The target is a bacterial SH3b domain-containing protein.

Target sequence: MNTRWFLVLLMVLIAHGAHADADGPDHWNVVGVAAGDVLNIRQEPSGTAAKIGEIPPDGTCVKNLRCVGGLTFEEFTTLSEAEQDEIKKERPRWCYIEYKGIKGWVAGRYLREGSCQQ

Starting nanobody binder, numbered sequentially along the chain: QVQLQESGGGLVAAGGSLRLSCAASGNIASIKFMGWYRQAPGKERELVASILDGDLIIYADSVKGRFTISRDNAKNTVYLAMASLKPEDTAVYYCAAAYLDSYGGQYYVDVNSLYWGQGTQVTVSS

Co-folded model of the target and the binder:
């Protein structure tokens, strides 16, 4: 008599939401881009990287995926405004985003927290 | 879409105490940084105290041992308890909140999505 009793431990899998980390807001609005210009979407986090798309100067619903560069927490809390401005030039912020099906890098200085209202 | 409202400022004699409150509302679940800044006339805005959600507290050297930052998560409120106040503490006090990004073992601040309260005046008479 071969009796195989498989005790299946039903682990309660808690479905984590799509966004549980604390890395910035869920969405961006474009700011500081002149009328008649665009915010470039680039293949790499660099101003010389290949352009793969663009966002209009009034763009909204730009999905935040992650950012790199800019001021560290220590620099922001301990340095003068003038020192912080120099670091922002040296280590500019770049954000990886999704906009209308295109994923890529945009210059972070043109992004501010937005909402994606229906 | 974070809103910050300060209260608790006023006039106090040197050596006295005040407690500032900053109530946060809106979509605050992902806000990791909250802090107090101050700006005296003719000076740059400077950090007084900050608190990271589940991480660390930082004080400016000039207020260590006299000021205490705390957070009530149930009320989404940050407090600054100020004791042994000096005329040099006279300033407008601002509550601030920000997102942080984690990268390469460091926290980075999103200065373009930094939220500020309207400020509360603290005046310490000699």

All structures and binding outcomes here come from computed predictions of the interface, not from measurements.

## Design 1: position 112

Mutating N to D at position 112, in the binder's CDR3, gives a predicted gain. The asparagine hydrogen-bonds to the backbone of target G108, R109 and L111, whereas the aspartate only grazes that region. Binder V111 newly meets target L71, but the contacts do not clearly explain the gain. This becomes the running best.

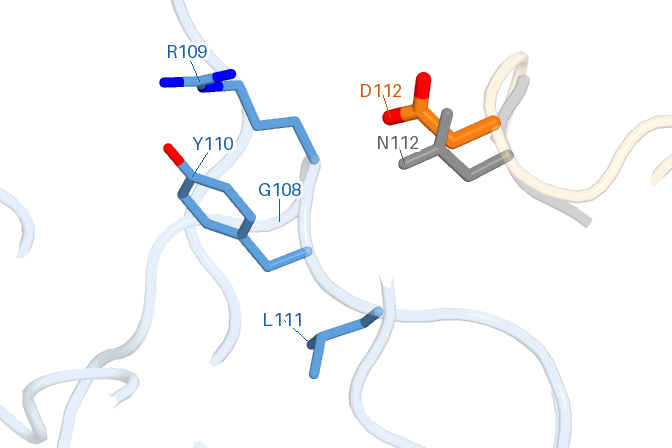
N to D at position 112, with the old side chain gray, the new one orange, and target G108, R109, Y110 and L111 blue. Here and below, any dashes link polar atoms that lie close in one sampled model; some don't hold up in repeat predictions, and the text doesn't count them.

## Design 2: positions 29, 30, 101 and 113

Together, A to R at position 29, S to N at 30, D to E at 101 and S to N at 113 are predicted to strengthen binding.

In CDR1, previously making little contact at these positions, R29 forms a salt bridge with target D26, and N30 hydrogen-bonds to the backbone of target A22, D23 and G24. In CDR3, the longer E101 trades a salt bridge with target R93 for a hydrogen bond to the target's C67 backbone, while N113 bonds to the backbone of target L111 and E113. All four carry forward, with their individual contributions unresolved.

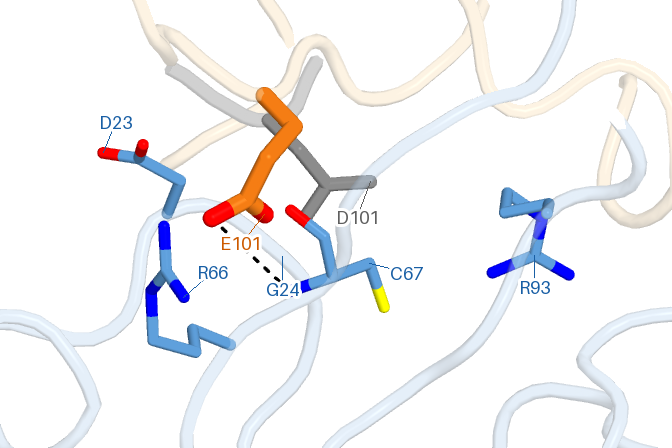
D to E at position 101, near target D23, R66, C67 and R93.

## Design 3: position 113

The predicted effect of N to V at position 113 is negative. Valine touches target W28 but cannot replace the amide's hydrogen bonds to the target backbone at L111 and E113, suggesting that this site favors a polar group. The running best keeps asparagine.

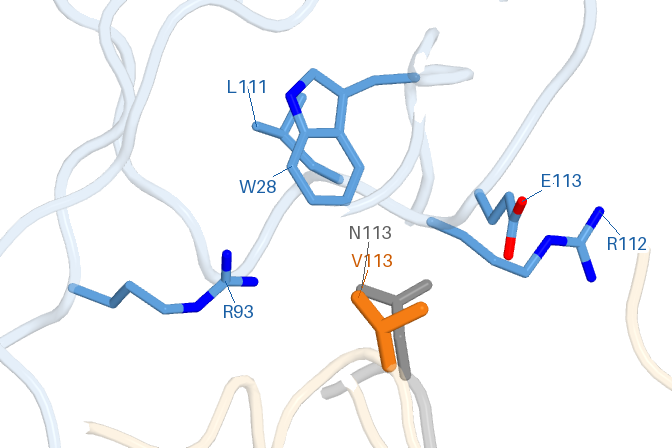
N to V at position 113, near target W28, L111, R112 and E113.

## Design 4: positions 102, 107, 110 and 112

Combining S to N at position 102, Y to W at 107, D to P at 110 and D to E at 112 brings a predicted loss. In the running best, binder D110 and D112 both form salt bridges with target R93. Proline removes the former, while the other mutated positions keep their contacts. That may explain the loss, although binder E101 picks up a bridge to R93, and binder Y99 also loses target E113.

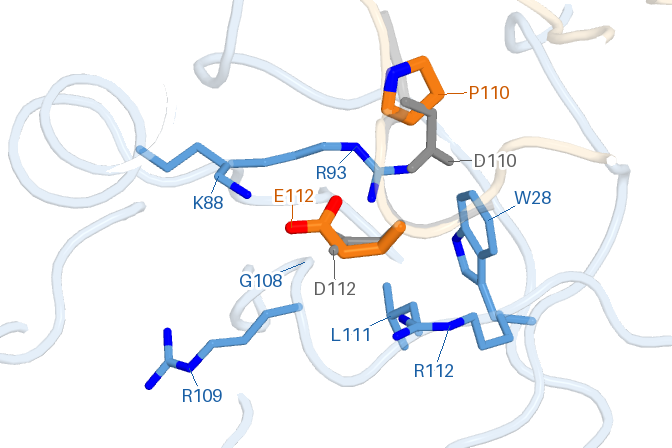
D to P at position 110 and D to E at 112, near target R93, R109 and R112.

## Design 5: position 112

Alone, D to E at position 112 leaves predicted binding about the same. Either acid reaches target R93, so the previous loss probably involves the other mutations. Aspartate stays.

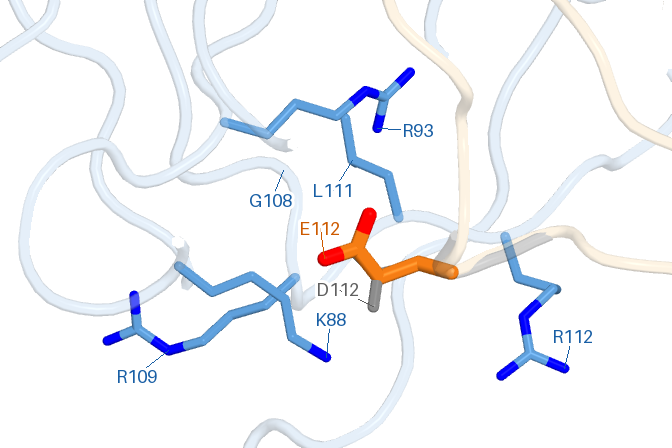
D to E at position 112, near target R93, R109 and R112.

## Design 6: positions 56, 99, 107 and 114

L to G at position 56, Y to I at 99, Y to N at 107 and L to Y at 114 are together predicted to impair binding severely. Glycine removes a CDR2 contact with target F73, and isoleucine gives up the tyrosine's close fit against target G24 and P25 and its hydrogen bond to E113. Binder positions 107 and 114 keep their partners. The whole binder also shifts, so no single mutation can be blamed.

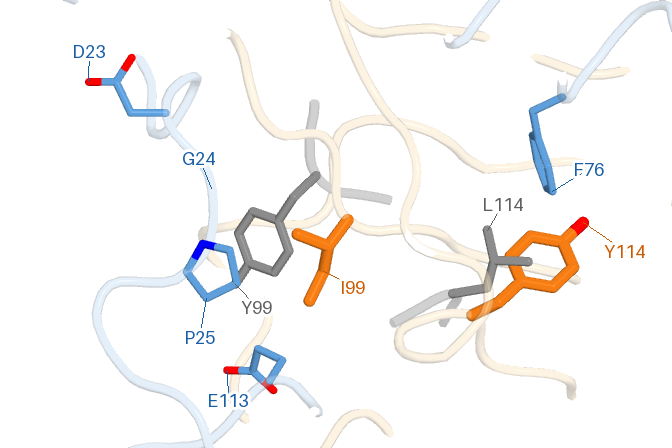
Y to I at position 99 and L to Y at 114, near target G24, P25, F76 and E113.

## Design 7: position 108

Y to F at position 108 has a neutral predicted effect and is not kept. The ring still lies against target G69, L71 and T72, though no longer G70, so the hydroxyl appears dispensable.

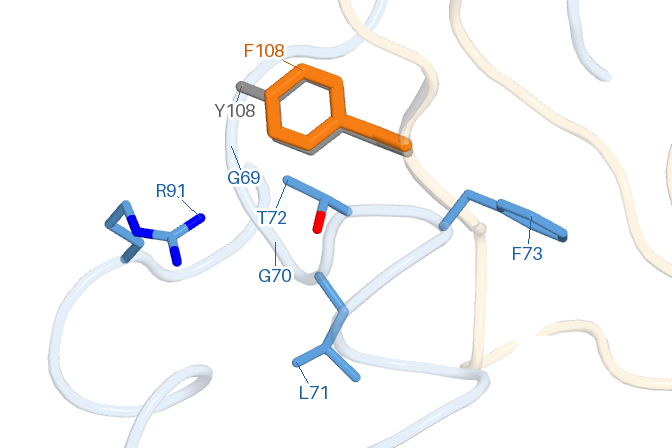
Y to F at position 108, beside target G69, G70, L71 and T72.

## Design 8: position 113

N to R at position 113 produces a large predicted loss. The hydrogen bonds to the target backbone disappear, and a long, positive side chain sits beside the target's positive R112. The binder shifts, and its R29 parts from target D26. As with valine, the missing amide probably matters, here compounded by bulk and repulsion.

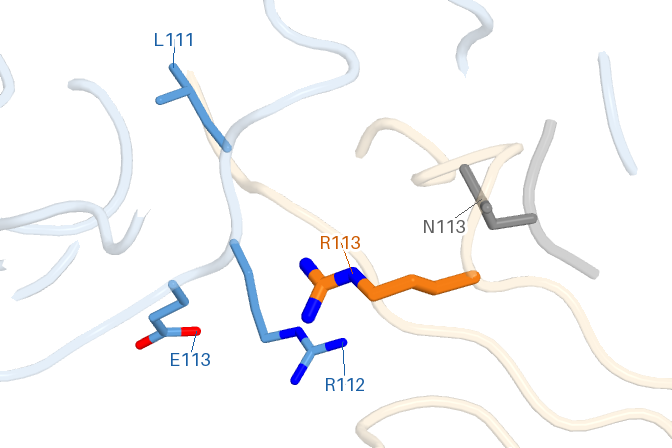
N to R at position 113, near target L111, R112 and E113, with the old binder laid onto the new pose.

## Design 9: position 100

L to V at position 100 is predicted to improve binding. Both side chains only skim the target near D23. Elsewhere, binder I58 and Q106 gain contacts with target T78 and T72, respectively, while binder Y108 loses target L71. No direct contact explains the gain, though the branched valine might help shape CDR3. This is the new running best.

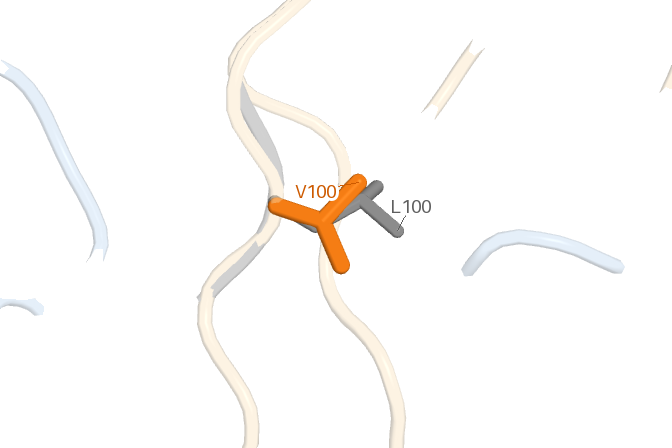
L to V at position 100, with no target residue close enough to draw.

## Design 10: positions 30, 58, 102 and 103

With N to G at position 30, I to S at 58, S to Y at 102 and Y to R at 103, predicted binding is essentially unchanged. Binder positions 30 and 102 lose hydrogen bonds around target D23, while S58 gains one to target T77 and R103 bonds to the backbone of target C67 and G69. These changes may offset each other; none carries forward.

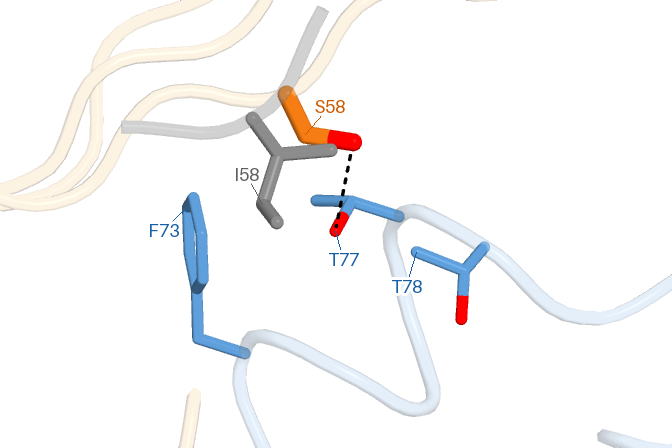
I to S at position 58, near target F73, T77 and T78.

## Design 11: position 107

Y to S at position 107 makes little predicted difference. This residue hydrogen-bonds to target F73 backbone to backbone, which needs no aromatic ring. The running best retains tyrosine.

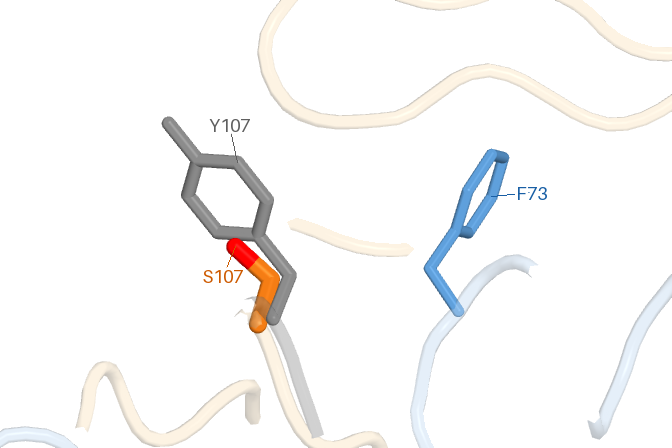
Y to S at position 107, beside target F73.

## Design 12: position 109

Changing V to I at position 109 gives neither a predicted gain nor a loss. Isoleucine preserves the backbone bond to target L71 and the hydrophobic contacts with target F73 and F76, so an extra carbon seems to fit without helping. Valine stays.

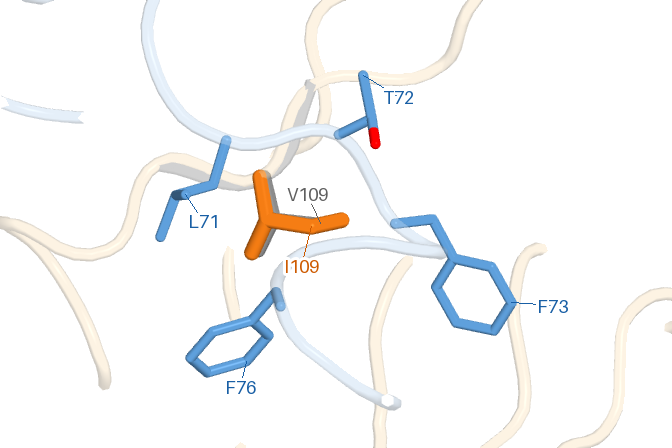
V to I at position 109, near target L71, F73 and F76.

## Design 13: position 115

For Y to K at position 115, the predicted effect is neutral. A hydrogen bond to target E113 becomes a salt bridge, suggesting that either partner suits this carboxylate. The mutation is not kept.

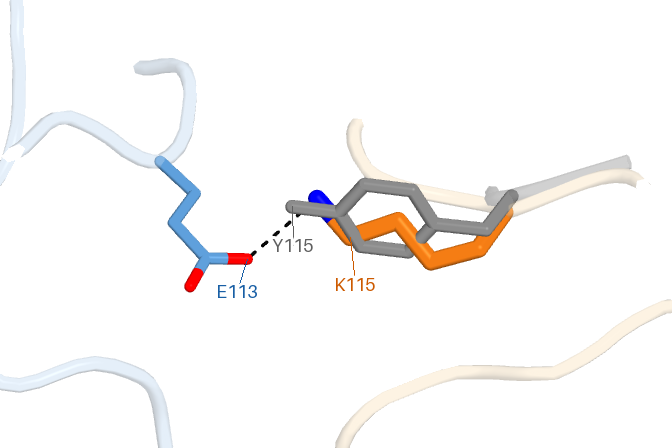
Y to K at position 115, beside target E113.

## Design 14: positions 29, 51, 52 and 111

R to L at position 29, I to V at 51, L to I at 52 and V to L at 111 are jointly predicted to weaken binding greatly. Uncharged L29 loses the salt bridge to target D26. Binder position 51 loses only a glancing contact, while 52 still meets target F73, and 111 target L71 and F76. The broken bridge is a plausible cause, but it is not isolated from the changes in hydrophobic shape.

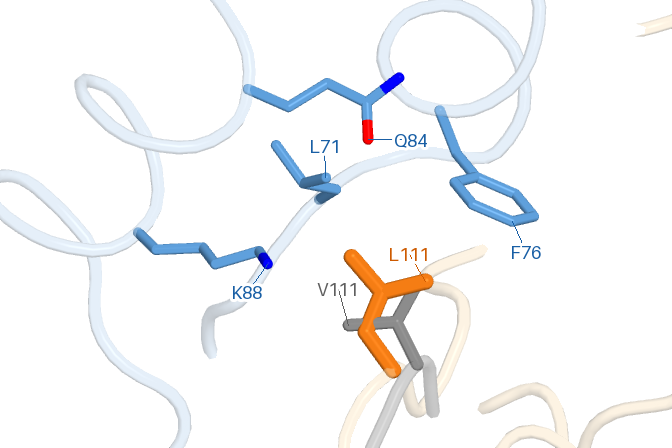
V to L at position 111, near target L71, F76, Q84 and K88.

## Design 15: position 107

After Y to A at position 107, predicted binding holds steady. As with serine, the backbone bond to target F73 survives, reinforcing the inference that this side chain contributes little. The running best is unchanged.

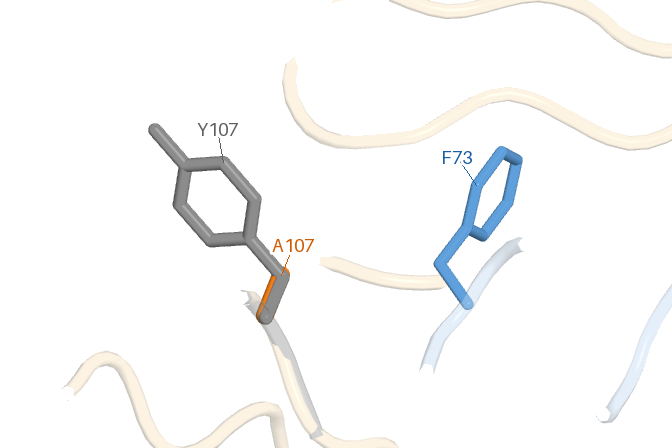
Y to A at position 107, beside target F73.

## Design 16: position 99

Y to T at position 99 is predicted to impair binding. Threonine still touches target G24 but loses target P25 and E113. Despite its hydroxyl, it seems too short to span this site, consistent with the contacts isoleucine loses in design 6.

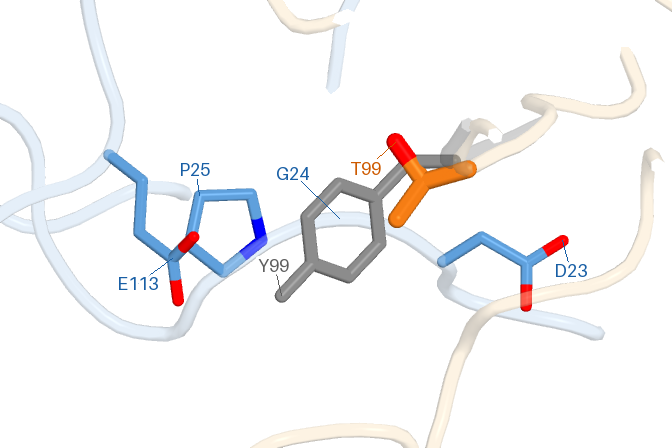
Y to T at position 99, near target G24, P25 and E113.

## Design 17: positions 50, 101, 110 and 112

Mutating S to D at position 50, E to L at 101, D to S at 110 and D to N at 112 gives a large predicted loss. The binder cannot be placed reliably, so its new contacts are unknown. Possible causes include removing both acids that pair with target R93, losing binder E101's bond to target C67, and adding charge near the target's hydrophobic F73.

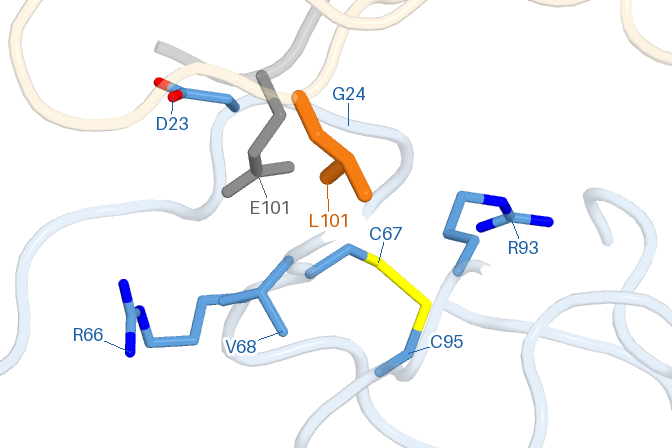
E to L at position 101, with the variant laid onto the earlier design's pose near target D23, R66, C67 and R93.

## Design 18: position 109

The predicted effect of V to A at position 109 is negative. Alanine keeps the backbone bond to target L71 and contact with F76, but no longer reaches target F73. Since isoleucine is tolerated, the site probably needs enough hydrophobic bulk to meet both rings.

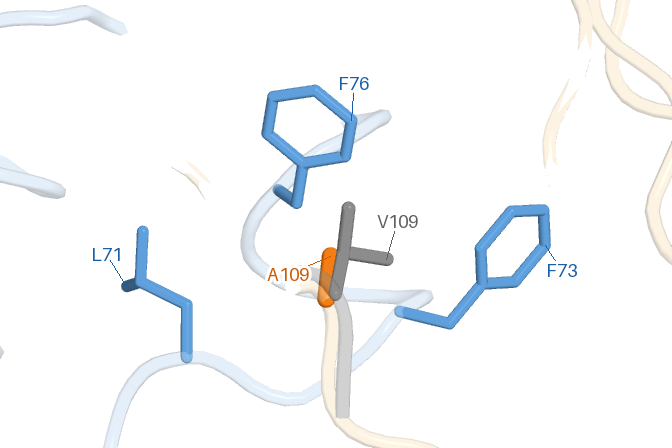
V to A at position 109, near target L71, F73 and F76.

## The overall best

Design 9 is the overall best, with a large predicted gain over the start. It carries A to R at position 29, S to N at 30, L to V at 100, D to E at 101, N to D at 112 and S to N at 113.

Final sequence: QVQLQESGGGLVAAGGSLRLSCAASGNIRNIKFMGWYRQAPGKERELVASILDGDLIIYADSVKGRFTISRDNAKNTVYLAMASLKPEDTAVYYCAAAYVESYGGQYYVDVDNLYWGQGTQVTVSS

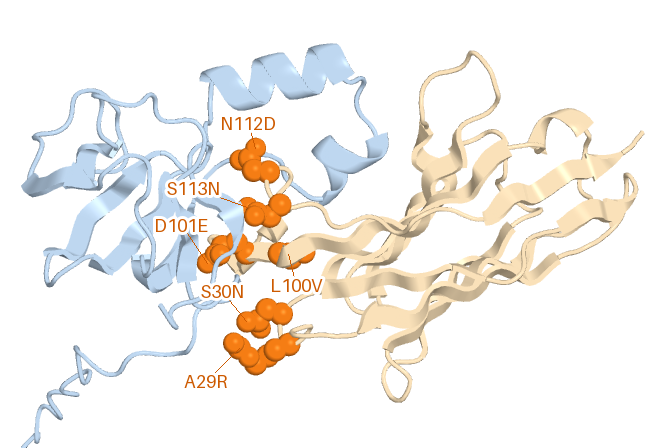
The final complex, with the target pale blue, the binder pale orange and side chains that differ from the start as orange spheres.

## What this target wants

The predictions favor hydrophobic cover for target F73 and F76, supplied by binder F33, L52, L56, V111, L114 and valine or isoleucine at 109. Around it, they favor tyrosine at binder position 99, valine at 100 and asparagine at 113. Acids at 110 and 112 facing target R93, and arginine at 29 facing target D26, also appear favorable, though much of that evidence comes from combined mutations.

Binder position 107 tolerates small residues, 108 phenylalanine and 115 lysine. The predictions argue against shrinking 99 or 109, placing valine or arginine at 113 and, less certainly, stripping away the charges that pair with target R93 and D26.